# Designing a nanobody against TusD

The target is the sulfurtransferase complex subunit TusD from Alteromonadaceae.

Target sequence: MSRYSVLVTSPPYDNDRASRALAFCHHLLADGQEIEQIFFYQAGIYNAMPQMNPPNDEVNIYQAWCDLKLKAQTSLRVCMTAGDKRGVTGTGEDKAFEHTGLSDFFTSLHQCEHLVQF

Starting nanobody, numbered sequentially along its chain: QVQLVESGGGLVQAGGSLRLSCAASGFTGPTFATAWFRRAPGKEREFVAAIRVESDSTYYTDSVKGRFTISRDHAKNTVSLQMNSLRPEDTAVYYCARVGLDEDSPYPLYKIYWGQGTRVTVSA

Computed backbone of the complex, before any changes:
Amino acid sequence: MSRYSVLVTSPPYDNDRASRALAFCHHLLADGQEIEQIFFYQAGIYNAMPQMNPPNDEVNIYQAWCDLKLKAQTSLRVCMTAGDKRGVTGTGEDKAFEHTGLSDFFTSLHQCEHLVQF
Amino acid sequence: QVQLVESGGGLVQAGGSLRLSCAASGFTGPTFATAWFRRAPGKEREFVAAIRVESDSTYYTDSVKGRFTISRDHAKNTVSLQMNSLRPEDTAVYYCARVGLDEDSPYPLYKIYWGQGTRVTVSA
Repeated sequence: MSRYSVLVTSPPYDNDRASRALAFCHHLLADGQEIEQIFFYQAGIYNAMPQMNPPNDEVNIYQAWCDLKLKAQTSLRVCMTAGDKRGVTGTGEDKAFEHTGLSDFFTSLHQCEHLVQF
Repeated sequence: QVQLVESGGGLVQAGGSLRLSCAASGFTGPTFATAWFRRAPGKEREFVAAIRVESDSTYYTDSVKGRFTISRDHAKNTVSLQMNSLRPEDTAVYYCARVGLDEDSPYPLYKIYWGQGTRVTVSA
């Protein structure tokens, strides 16, 4: 059993990296591994926007992260500075993502054997 | 054969300064970040400072902000921590850490490499 930090720097829908990160996280759980945190940074913070409304034949990436959080009982964290810079600030009623800083990322990272970046 | 070697620890009076250095050798893959952590007696190891290799952006825990400065010397492959206005609460073993590519796995899997630590003692 290994403990992972997952870093997401890619936006949803412009490429398949966010979808690959979701698939990777599901494979970790199926393999009996632990996910310490999933941290969204740079353009990755757009994954945390609850207003995403894709066509019916596409995955709702926001909802997919929320479902993963419940299944894995892990933390979804968004860089507050990157979010503020880009206009992505947590809405008052949506608590799915914790807005925090990179010092928390590094604090949790030292508890992990691995870091994977998407 | 990868190695991280810290130096510069020692005894200093409160209000004084120390400069820690960390020399890296044997790393062949990309590095995500280098960082300093510390462990005070009876405490858990805690994050102190980090520098992102791609941007040289720096990050600090709140208790050291404005007093400590992390920097890199690309030519010497070293990272340093300048510690000013030291307090007794800064007494700890300081560890250099490198978040680097795991040579046994495909990119982008990183792992954390640790130095052996250097002791810093700040007397009242």

All structures and outcomes here are computed by a structural model, so they are plausible predictions that no measurement has confirmed.

## Trial 1: A33Y

Q: What happens when A33Y puts a large ring in the binder's CDR1?

A: The predicted effect is strongly negative. The methyl group of A33 rests against target F106, whereas with tyrosine the model finds no reliable placement for the nanobody. There is probably too little room for a ring.

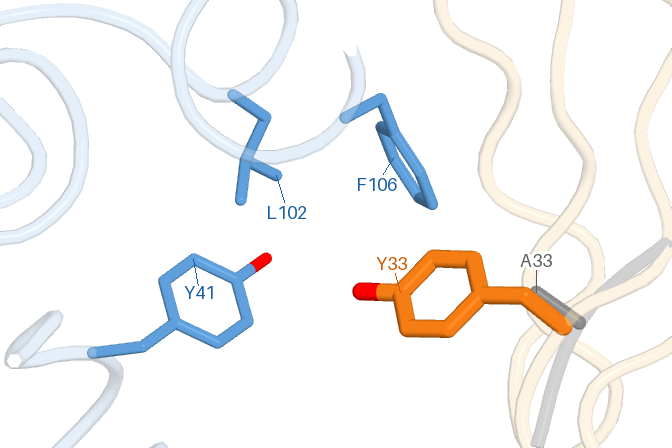
A33Y, with the old side chain in gray, the new one in orange, and target Y41, L102 and F106 in blue. The close-ups each come from a single predicted structure, whose polar contacts are dashed; some don't hold up in repeat predictions, and the text doesn't count them.

## Trial 2: Y110V

Q: How does Y110V, a smaller, branched side chain in CDR3, fare?

A: It gives a far poorer predicted binder. Y110 lies against target L115, and their backbones share a hydrogen bond. The valine variant has no dependable modelled complex, which suggests that a small hydrophobic group cannot replace the ring.

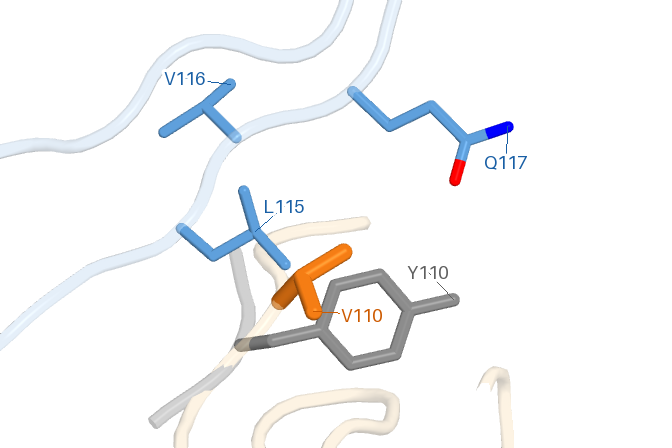
Y110V beside target L115, V116 and Q117.

## Trial 3: F32Y

Q: What does one added hydroxyl, F32Y in CDR1, do?

A: It has a large negative predicted effect, and the starting design remains the running best. F32 sits among target L7, F105 and F106, while the variant cannot be placed with confidence. In this design, the hydroxyl may be hard to accommodate among those nonpolar neighbours.

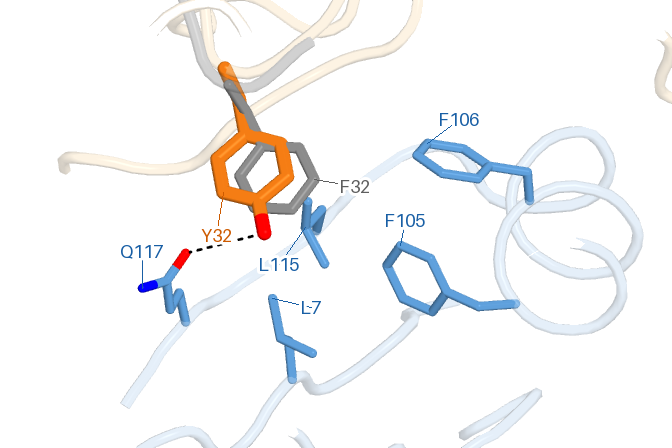
F32Y with target L7, F105, F106, L115 and Q117.

## Trial 4: R52I

Q: Suppose R52I trades a charge in CDR2 for a branched hydrocarbon. What follows?

A: The predicted effect is positive, and R52I enters the running best. Arginine has no stable partner on the target, but isoleucine nestles against target L102 and F106. Covering this hydrophobic patch plausibly outweighs the contact that binder F32 loses with target F106.

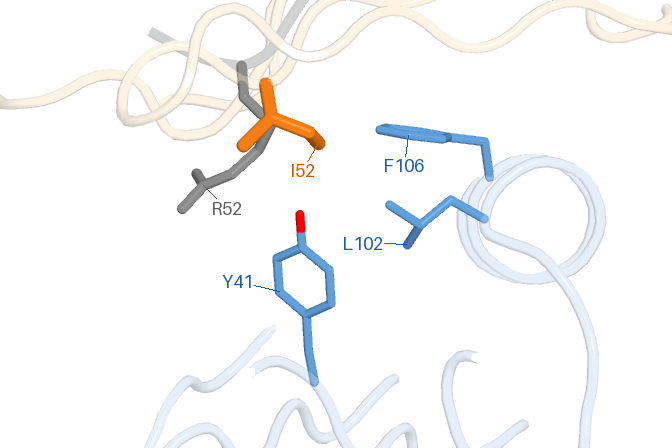
R52I near target Y41, L102 and F106.

## Trial 5: E54D

Q: What comes of shortening an acidic CDR2 side chain with E54D?

A: Predicted binding is about the same, so E54 stays. Glutamate only grazes target Q42, and aspartate makes no lasting contact, so there seems little to lose.

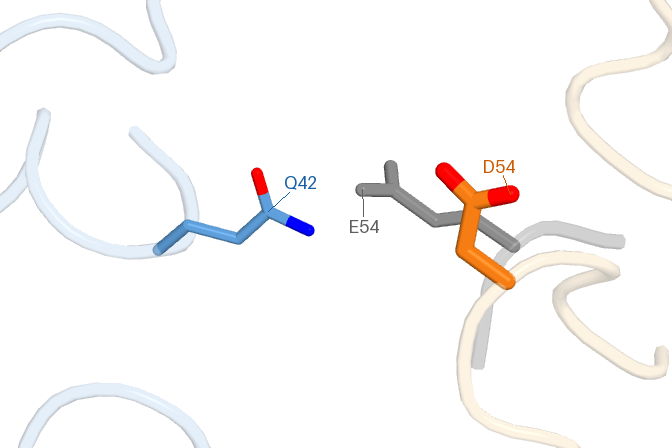
E54D and target Q42.

## Trial 6: D102L

Q: And if D102L replaces an acid in CDR3 with leucine?

A: The variant is a better predicted binder and becomes the running best. Both side chains merely brush target H114, so local contacts do not explain the gain. Elsewhere, binder F32 picks up target L115, binder I52 reaches target Y41, and binder Y107 meets target F118, while binder V99 draws back from target L109. The benefit may come indirectly from these shifts.

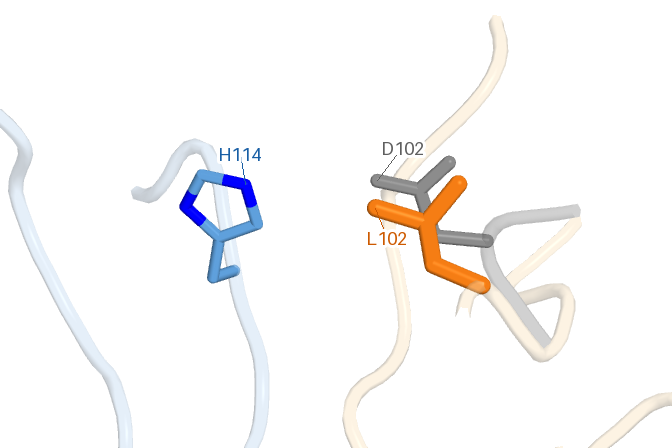
D102L next to target H114.

## Trial 7: V99T/P108N

Q: How do two polar replacements in CDR3, V99T/P108N, work out?

A: Together their predicted effect is positive, and both are carried forward. V99 skims target L109 and L115, and T99 skims only the latter. N108 keeps proline's backbone hydrogen bond with target Q117 and replaces its packing there with a further hydrogen bond. Binder I112 loses contact with target H114. An amide is a natural partner for glutamine, but this trial cannot assign the credit to either change.

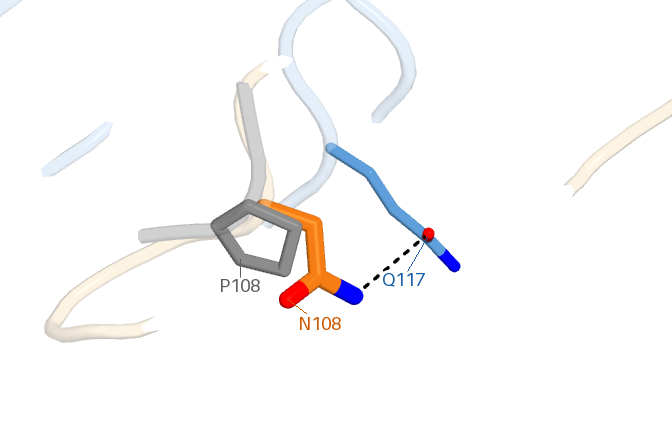
P108N alongside target Q117.

## Trial 8: N108L

Q: What if N108L exchanges that amide for a nonpolar group of similar size?

A: The predicted effect is neutral, and N108 remains. Leucine leans on target Q117 and keeps the backbone hydrogen bond, giving up asparagine's extra one. That extra bond appears replaceable.

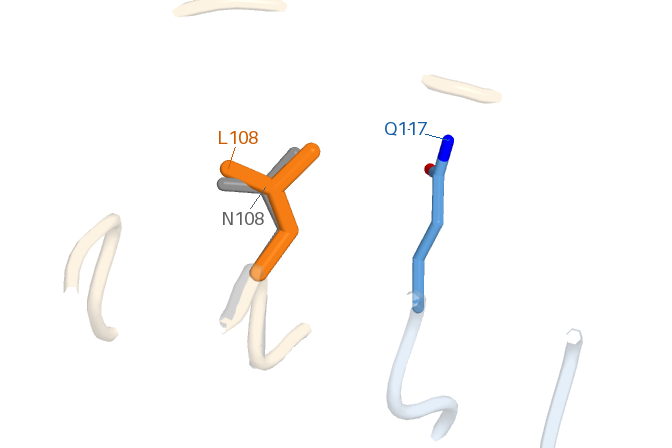
N108L with target Q117.

## Trial 9: K111H

Q: Where does K111H, from lysine to histidine in CDR3, leave the design?

A: It is roughly level in predicted binding, and K111 is retained. Lysine has only glancing contact with target E113 and H114. Histidine hydrogen-bonds to the E113 backbone and rests on H114, and the backbone of binder Y110 gains a bond to target H114. These added contacts bring no evident advantage.

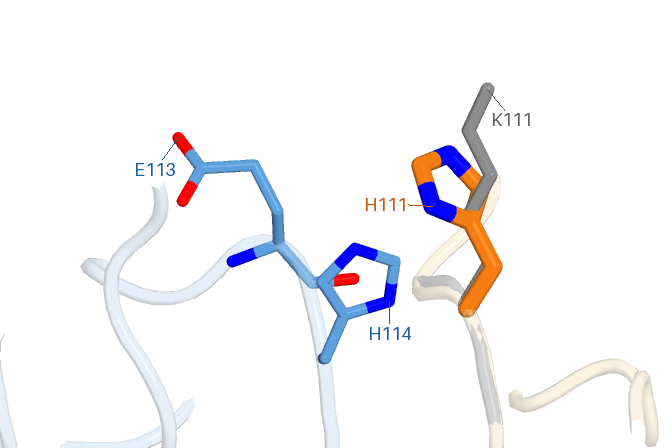
K111H beside target E113 and H114.

## Trial 10: F32Y/Y59S

Q: What results from F32Y/Y59S, which adds a hydroxyl in CDR1 and removes a ring in CDR2?

A: Predicted binding hardly moves, and neither change is kept. F32 touches target L7, F105 and L115, while Y32 exchanges F105 for Q117. At binder position 59, serine still touches target L102, but hydrogen-bonds to the backbone of target S103 where tyrosine bonds to target Y41. Binder S57 now bonds to Y41, and binder F37 loses target F106.

F32Y alone is very damaging in the starting design, so its cost depends on context. Either Y59S or the changes adopted since could account for the difference.

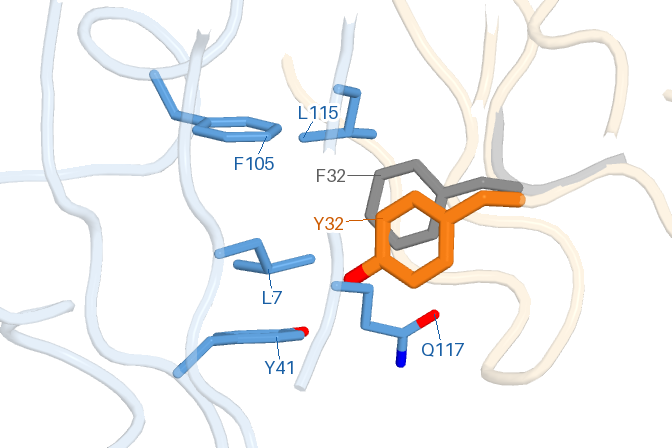
F32Y among target L7, Y41, F105, L115 and Q117.

## Trial 11: Y110S

Q: How does the design respond to a small polar residue in CDR3, Y110S?

A: It becomes a much poorer predicted binder. Serine preserves both the backbone bond and the contact with target L115, but the surroundings shift. Binder N108 loses its backbone bond with target Q117, binder Y107 leaves target V116, and binder F32 moves from target L115 to Y41. New packing of binder T99 on target L115 and binder L109 on target V116 does not compensate. Taken with Y110V, this suggests that the ring helps hold CDR3 along the target's strand.

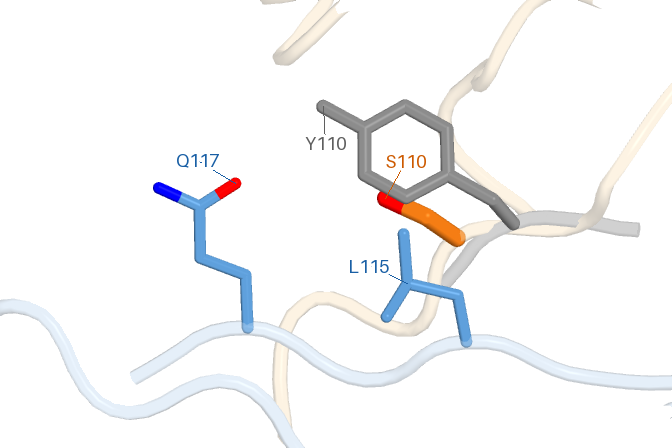
Y110S near target L115 and Q117.

## Trial 12: N108T

Q: What does a branched, hydroxyl-bearing residue in CDR3, N108T, bring?

A: There is no appreciable predicted effect, and the running best stands. Threonine retains only the backbone bond with target Q117. Since asparagine, leucine and threonine fare alike, that shared bond probably matters more than the side chain.

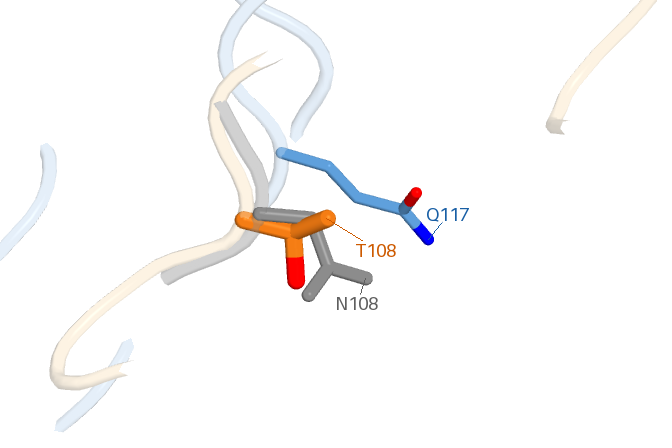
N108T and target Q117.

## Trial 13: F32I/L102F

Q: What about F32I/L102F, which takes a ring from the binder's CDR1 and adds one to CDR3?

A: The pair is strongly negative for predicted binding and is dropped. I32 keeps target L115 and reaches Q117, but lacks phenylalanine's contacts with target L7 and F105. Binder F102 loses even leucine's light touch on target H114. Binder Y107 also parts from target V116, and binder N108 loses its hydrogen bonding to target Q117. Poorer filling of the hydrophobic patch is a possible cause, though neither change is tested alone.

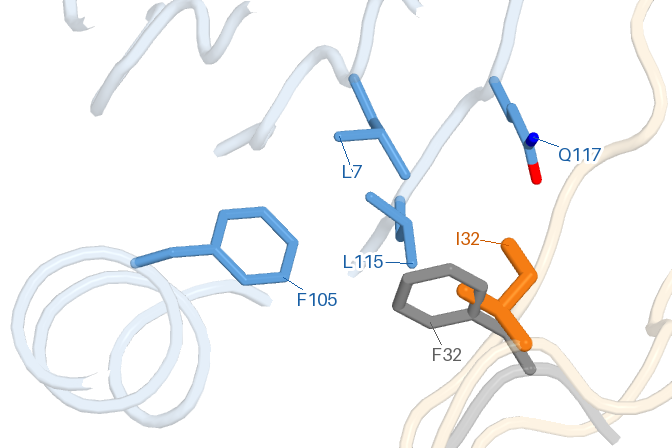
F32I with target L7, F105, L115 and Q117.

## Trial 14: Y59N/Y110N

Q: What happens when Y59N/Y110N turns tyrosines in CDR2 and CDR3 into asparagines?

A: A far poorer predicted binder results, so both tyrosines stay. N59 still touches target L102 and switches its hydrogen bond from target Y41 to the S103 backbone. N110 keeps tyrosine's contacts with target L115. Although binder R45 gains a bond to target H110, binder Y107 loses target V116 and F118, and binder N108 loses its backbone bond with target Q117. The resemblance to Y110S points to position 110, but Y59N may contribute.

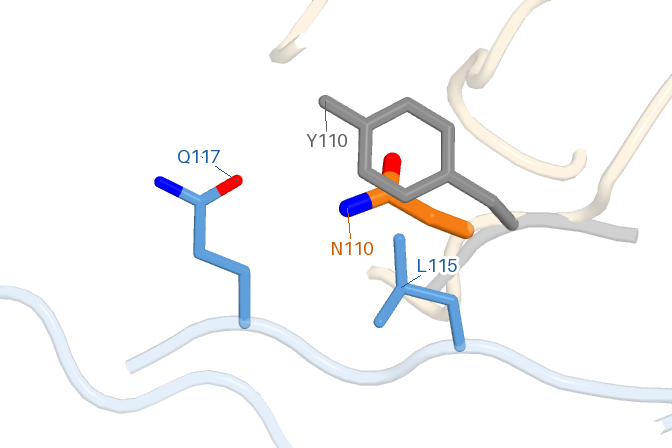
Y110N beside target L115 and Q117.

## Trial 15: I52F

Q: How does a larger hydrophobic residue in CDR2, I52F, compare?

A: The predicted effect is sharply negative, and I52 is kept. Phenylalanine still meets target L102 and F106 but loses target Y41, while binder F32 gains target Q117. These modest shifts hardly explain so large a drop. Perhaps the flat ring fits less well than a compact, branched chain.

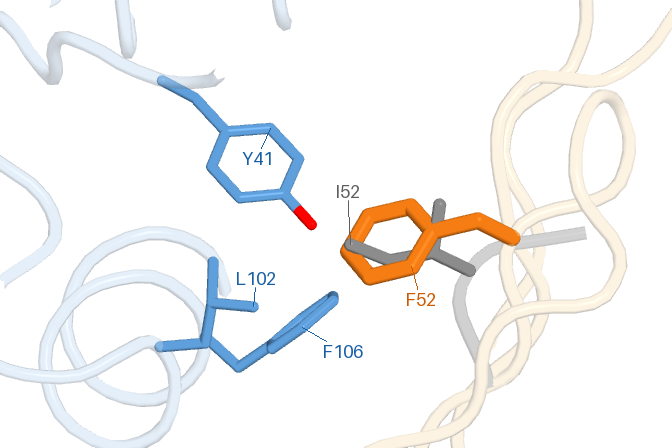
I52F against target Y41, L102 and F106.

## The final design: R52I/V99T/D102L/P108N

The overall best is the design from trial 7, a far better predicted binder than the start, with a confidently modelled interface.

Final sequence: QVQLVESGGGLVQAGGSLRLSCAASGFTGPTFATAWFRRAPGKEREFVAAIIVESDSTYYTDSVKGRFTISRDHAKNTVSLQMNSLRPEDTAVYYCARTGLLEDSPYNLYKIYWGQGTRVTVSA

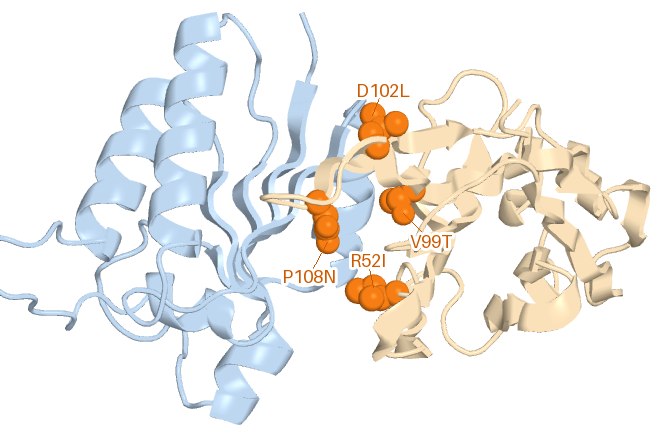
The whole final complex, with the target in pale blue, the binder in pale orange, and the side chains that differ from the start as orange spheres.

## What TusD wants from a binder

The predictions favor closely fitted hydrophobic cover for the target helix bearing L102, F105 and F106. Binder A33, F37, F47, A50 and I52 gather around F106, and binder F32 reaches target L7, F105 and L115. Among the residues tried, small alanine suits position 33, branched isoleucine suits 52, and nothing surpasses phenylalanine at 32. Binder F37, R45 and W114, all left unvaried, meet target H110.

They also favor CDR3 running along target E113 to F118, with backbone hydrogen bonds from binder N108, Y110 and I112 and packing from binder Y107. Binder position 110 does best with its tyrosine, 108 accepts asparagine, leucine or threonine, and 102 prefers leucine to aspartate despite scant contact.

The changes to avoid, by these predictions, are a bulky ring at 33 or 52 and a small side chain at 110. Extra contacts alone, as with K111H, do not guarantee a better predicted binder.